# Redesigning a minibinder for the HopJ type III effector protein

Our target is the HopJ type III effector protein.

Target sequence: MLLEHIKNTPETIGFKEVIAYIDEHYNFTPTQFKNGNTINEGNQNNGSCKVFSFAKLNDLSKEETLSLFGDFYRNDVLENPEGTDHQNIRNFMEFGWEGISFEGEALKKKF

Starting binder: SISEAIAEIKAFMATPVYRSLSPVKQGFFHHHLARLEAIRAAGGGPQRPLARRIARKVRRFMRRMTRRYRRKHQ

Modelled complex:
Amino acid sequence: MLLEHIKNTPETIGFKEVIAYIDEHYNFTPTQFKNGNTINEGNQNNGSCKVFSFAKLNDLSKEETLSLFGDFYRNDVLENPEGTDHQNIRNFMEFGWEGISFEGEALKKKF
Amino acid sequence: SISEAIAEIKAFMATPVYRSLSPVKQGFFHHHLARLEAIRAAGGGPQRPLARRIARKVRRFMRRMTRRYRRKHQ
Repeated sequence: MLLEHIKNTPETIGFKEVIAYIDEHYNFTPTQFKNGNTINEGNQNNGSCKVFSFAKLNDLSKEETLSLFGDFYRNDVLENPEGTDHQNIRNFMEFGWEGISFEGEALKKKF
Repeated sequence: SISEAIAEIKAFMATPVYRSLSPVKQGFFHHHLARLEAIRAAGGGPQRPLARRIARKVRRFMRRMTRRYRRKHQ
């Protein structure tokens, strides 16, 4: 479903759709993670925590992962390349997967 | 034309100015190049006004990045 959407038409993915899918299929534990030069404490930026953890568990590429942010990526970031909003998206574009590290397990698959 | 805009963007993406840009700024060009290519592949049609708006936005940003680059290297 979502993985098929990511492969076939990533440009139409909505962020709320992604979060709803993750929440339906995974148990989430707020978890601290580093993203480039930003440290996201537990319960800070839980949407990003879910997206990056889901993408890591499913071996998604950098571009596939970015698409999960939907219009936050496509509109807010890409249309405003000099902006300072959405730092987790902008940092991930800069540092990629090598800049991501989790302190624990944010997502456990329900079944 | 859409083809002229595409060629112009591709030429810019081959310059040292483009190579000096952050990944987010480079992403802006890839994003809009892809949009223009899709509009051209569909034959333009009702999306020609959108293509013109995209081309204007990209040209403005190219000029700004070129000017900033020249100041840093002058």

Every structure and binding outcome here is computed, and none has been measured.

## K72→A

We begin in binder helix 4, where K72 makes no lasting contact with the target. Should K72→A be made, recognition is predicted to continue essentially unaltered. Alanine makes no contact either, and binder K25 eases away from target E82 without apparent cost. We keep the parent, our best design so far.

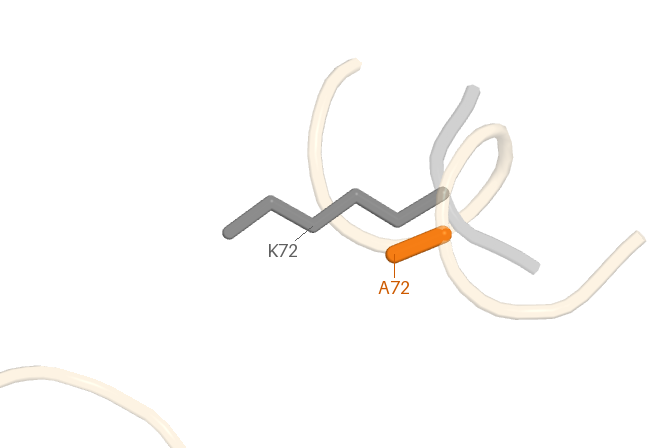
K72→A, with no target residue near enough to draw; close-ups show old side chains in gray, new ones in orange and target residues in blue. Throughout, dashed lines are the polar contacts of just the one model drawn; the text goes by what most predictions agree on, which may be fewer bonds.

## P23→A and P49→G

Binder P23, in helix 3, rests against target M93 and E94, while P49 in helix 4 has no partner. Upon both changes, the modelled complex forms more readily. A23 keeps the packing and adds a backbone hydrogen bond to E94; G49 stays unengaged. Alanine has the backbone NH that proline lacks, a plausible explanation, though we cannot separate the two changes. This mutant becomes the parent.

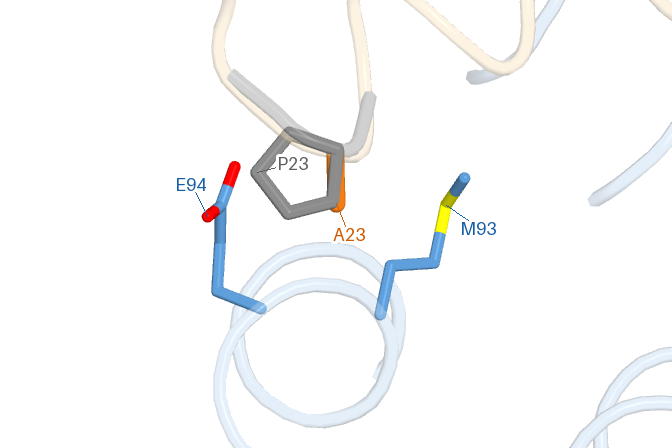
P23→A beside target M93 and E94.

## K25→R and R68→K

Binder K25 grazes target P81 and E82, and R68 forms a salt bridge with E82. When we swap these side chains, predicted binding weakens. Yet both new residues form salt bridges with E82, so the contacts don't explain the loss. We keep the parent.

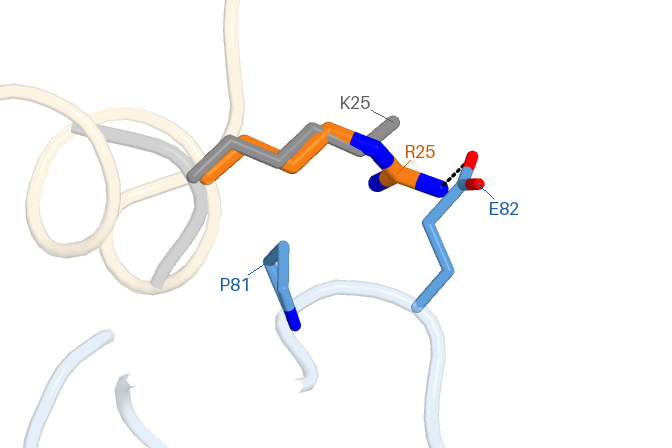
K25→R beside target P81 and E82.

## S22→M, A23→L, K57→R and M65→Y

Binder S22, in a loop, and A23 both hydrogen-bond to target E94. K57 holds target E79 by its backbone and its charge, and M65 brushes E82. Should all four change, recognition is expected to deteriorate.

Y65 gains a hydrogen bond to E82, but M22 only packs against E94, and R57 loses the salt bridge. Binder V24 also leaves target P81 and R90, so perhaps the bulkier neighbours displace it. The parent stays.

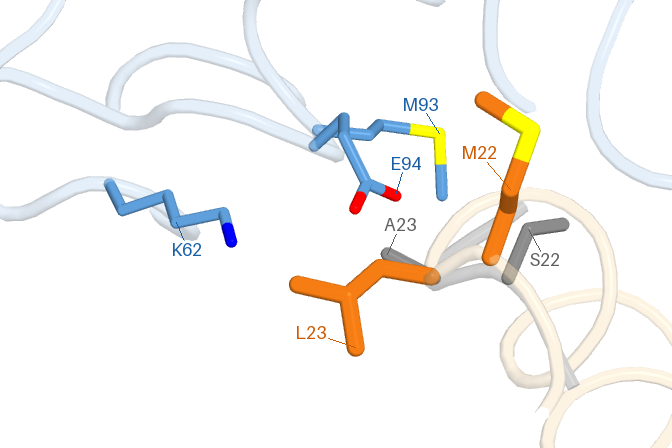
A23→L and S22→M near target K62, M93 and E94.

## K57→L

Now we change only binder K57, with its two links to target E79. Upon K57→L, the modelled complex forms about as readily. Leucine loses both links, which suggests that they contribute little. We stay with the parent.

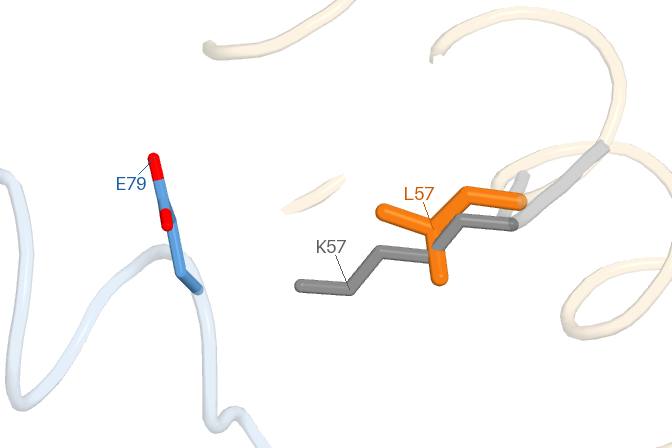
K57→L beside target E79.

## H32→S

Binder H32, in helix 3, lies against target E79. When H32→S is applied, binding is predicted to strengthen. Serine makes no lasting contact, and binder K57 loses its salt bridge. Histidine may have been crowding E79, though lost contacts alone don't explain a gain. We carry S32 forward.

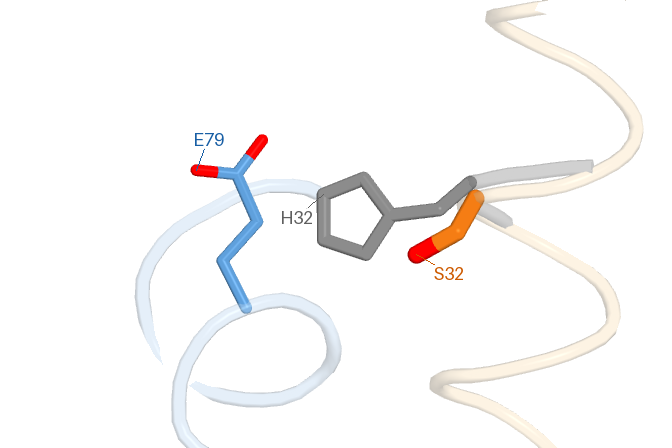
H32→S beside target E79.

## R35→Y

About a turn along, binder R35 forms a salt bridge with target E79. Should R35→Y be made, predicted recognition deteriorates. Tyrosine only skims the glutamate and offers no positive charge. Unlike the bridge from position 57, this one seems to matter, and we keep it.

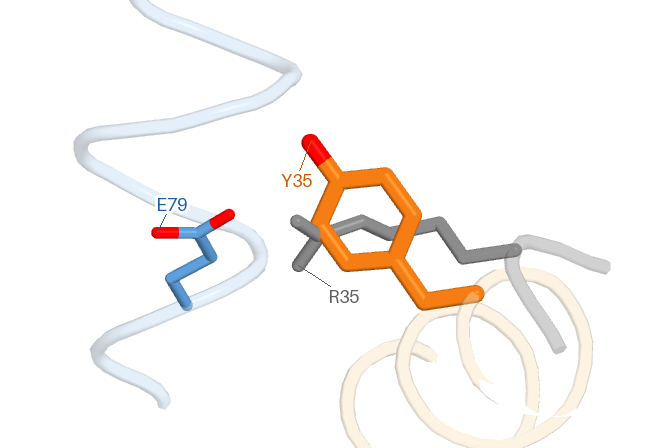
R35→Y beside target E79.

## H31→F and F61→L

Binder H31 packs against target L78 and hydrogen-bonds to E79 and the R74 backbone. F61, in helix 4, covers target P81 and E82. Upon both changes, the modelled complex forms less readily. F31 packs but loses the hydrogen bonds, and L61 no longer reaches P81. Either loss could be responsible, and the parent stays.

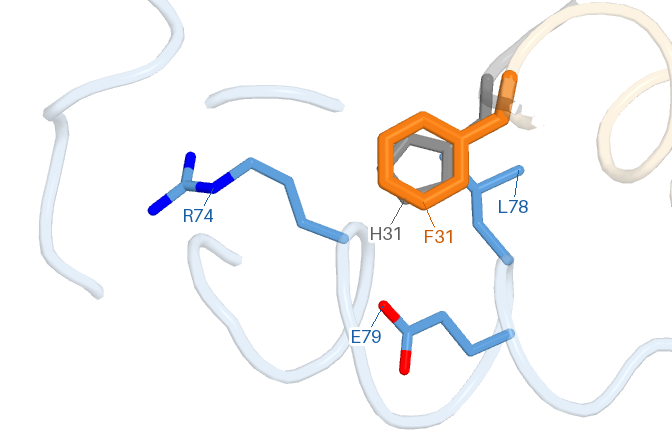
H31→F near target R74, L78 and E79.

## G27→A, E37→Q, R63→A and M65→F

Binder G27 grazes target L78 and M93, M65 grazes E82, and E37 and R63 have no partners. When all four are changed, predicted binding strengthens.

F65 now packs against E82, and binder S22 and the V24 backbone gain hydrogen bonds to target E94, although A23 leaves M93 and H31 loses its bond to E79. A27 still makes only light contact, but may steady helix 3. We cannot credit any single change, and all four enter the new parent.

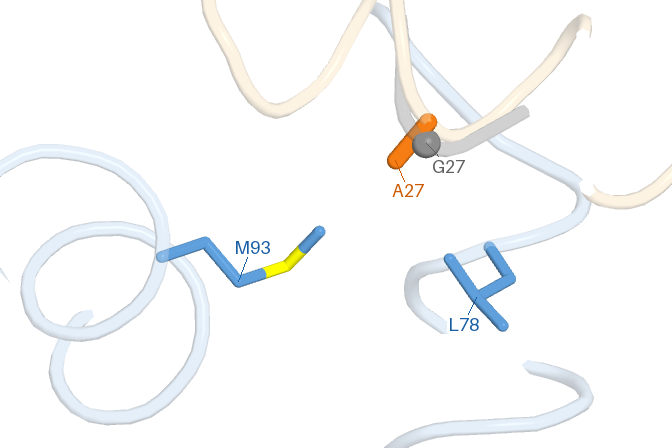
G27→A near target L78 and M93.

## S22→Y, A27→L, K57→M and R68→L

Binder S22 bonds to target E94, A27 sits near L78 and M93, K57 bonds to the E79 backbone, and R68 pairs with E82. Should all four be replaced, recognition is predicted to deteriorate sharply. No reliable bound arrangement emerges, so we have no contacts to read. Added bulk at 22 and 27 and lost charge at 68 are plausible causes. We keep the parent.

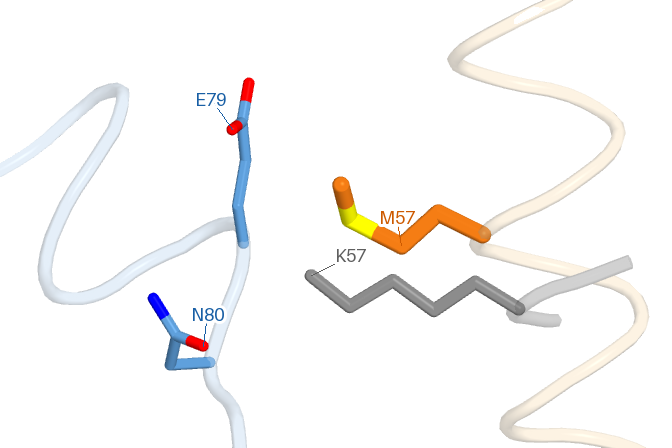
K57→M near target E79 and N80.

## H31→D, R35→A, R64→E and R68→A

Binder H31 rests on target L78, R35 pairs with E79, and R64 and R68 pair with E82. Upon these changes, the modelled complex forms far less readily, and the binder's placement is uncertain. We have removed three positive charges and added two negative ones facing an acidic patch, so repulsion is a likely contributor. The parent stays.

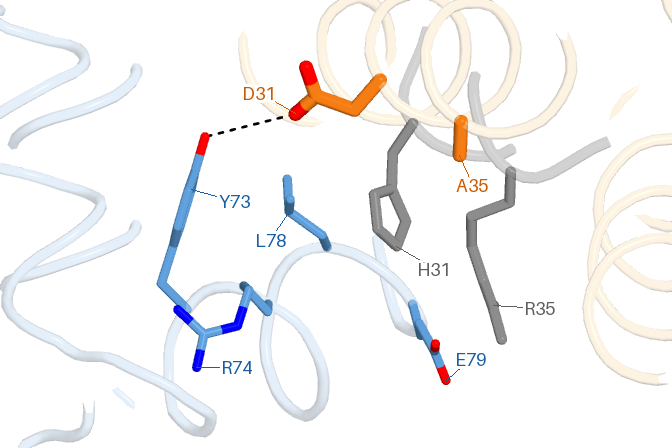
H31→D and R35→A near target Y73, R74, L78 and E79.

## K25→Q, F28→Y, H31→Y and H73→Q

Binder K25 brushes target P81 and E82, F28 packs against E79 and P81, H31 meets L78, and H73 has no partner. When these changes are applied, binding is expected to weaken. Y28 keeps its contacts, Y31 adds E79, and Q25 settles against P81. The extra packing offers no explanation, though the lost charge near E82 or the larger rings might. We retain the parent.

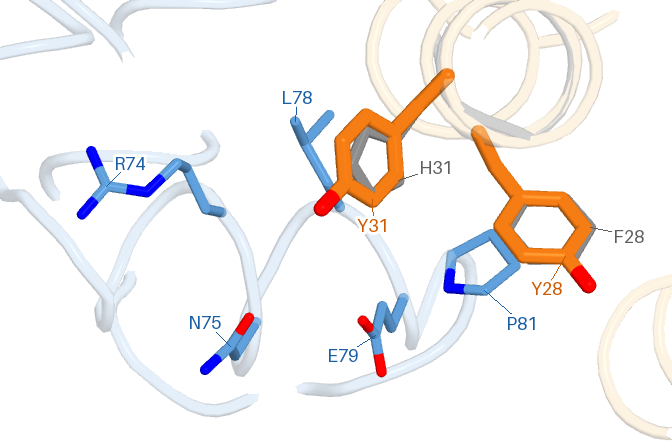
H31→Y and F28→Y near target R74, N75, L78, E79 and P81.

## S22→E, F61→M, R64→K and R68→E

Binder S22 bonds to target E94, F61 covers P81 and E82, and R64 and R68 pair with E82. Should all four change, predicted recognition deteriorates.

K64 preserves its salt bridge, but E68 puts a like charge beside E82, and E22 loses the hydrogen bond. M61 makes only glancing contact, and binder V24 loses target P81, R90 and E94. Repulsion and looser packing probably both contribute, so we keep the parent.

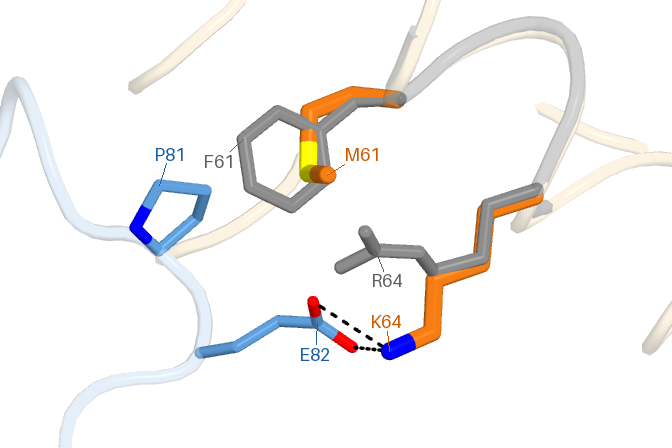
F61→M and R64→K beside target P81 and E82.

## F28→Y and F29→L

Binder F28 lies against target E79 and P81, while F29 has no target partner. Upon both changes, the modelled complex forms less readily. Y28 packs as before, but binder S22, V24 and K57 lose their hydrogen bonds to the target. Either change might shift helix 3. Both mutants carrying Y28 fall behind, though neither isolates it. The parent stays.

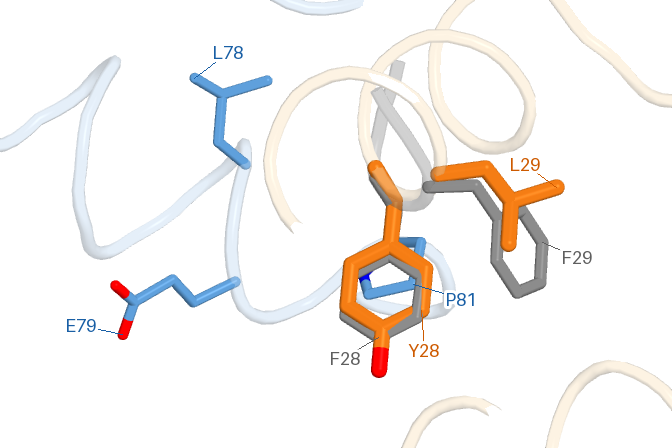
F28→Y and F29→L near target L78, E79 and P81.

## F65→W

Binder F65 packs against target E82. When F65→W is applied, predicted binding persists about unchanged. Tryptophan reaches P81 and hydrogen-bonds to E82, while binder F28 loses E79. Gains and losses may cancel, and we keep F65.

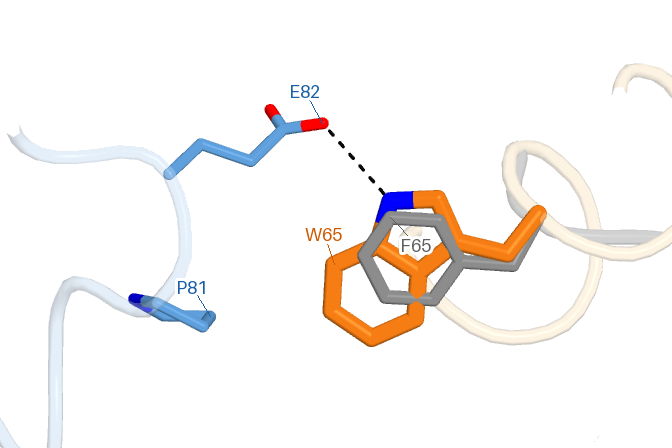
F65→W beside target P81 and E82.

## K25→I and F65→L

Binder K25 skims target P81 and E82, and F65 rests on E82. Should both change, recognition is expected to deteriorate. I25 only brushes P81, and L65 makes no lasting contact. Losing both a nearby charge and a ring probably leaves E82 less well held. We keep the parent.

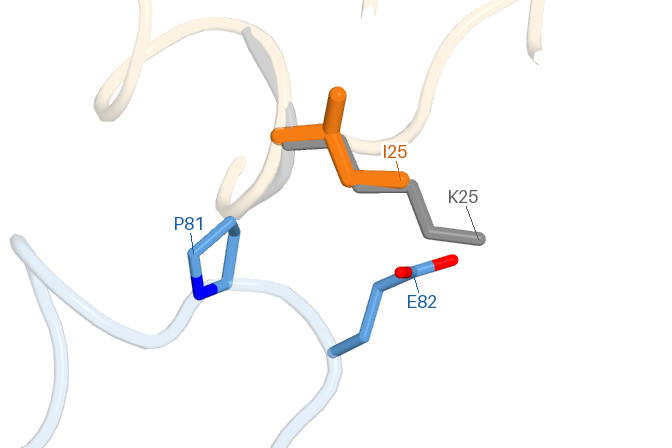
K25→I near target P81 and E82.

## F28→L, R64→M, F65→Y and R68→L

Binder F28 covers target E79 and P81, while R64, F65 and R68 surround E82. Upon these changes, the modelled complex forms far less readily.

L28 retains only P81, both arginine salt bridges vanish, and binder F61 leaves E82. New bonds to E82 from Y65 and K25 apparently cannot compensate. The parent stays.

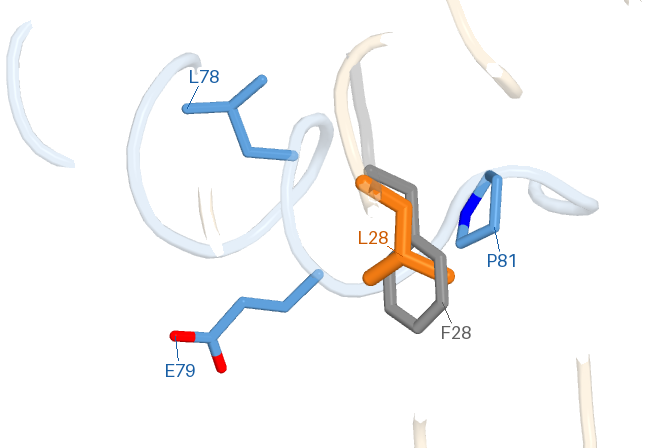
F28→L near target L78, E79 and P81.

## What this target wants

Our best design combines P23→A, G27→A, H32→S, E37→Q, P49→G, R63→A and M65→F. It is predicted to bind far better than the starting binder, with a confidently modelled interface.

Final binder: SISEAIAEIKAFMATPVYRSLSAVKQAFFHHSLARLQAIRAAGGGPQRGLARRIARKVRRFMARFTRRYRRKHQ

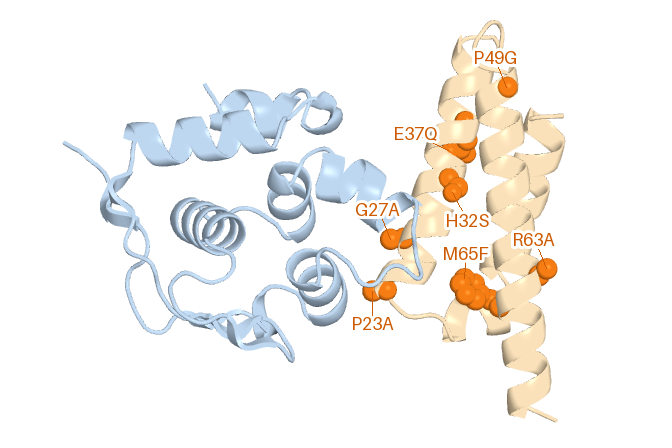
The final complex, with the target in pale blue, the binder in pale orange and side chains that differ from the start as orange spheres.

The predictions favor positive charge facing the target's glutamates: binder R35 for E79, and R64 and R68 for E82. Around target P81 and E82, they favor binder rings, with phenylalanine at 28 and 61 and phenylalanine or tryptophan at 65. Binder V24 packs against target P81, R90 and M93, while small residues at 22 and 23 accompany the hydrogen bonds to E94. Binder H31 is worth keeping against target L78, and serine is preferred to histidine at 32. Positions 57 and 72 appear more forgiving.

The predictions argue against acids facing these glutamates, against stripping out the interface arginines, and against bulk at 22, 23 and 27, although most of that evidence comes from combined changes. They also caution us that extra contacts need not mean better binding.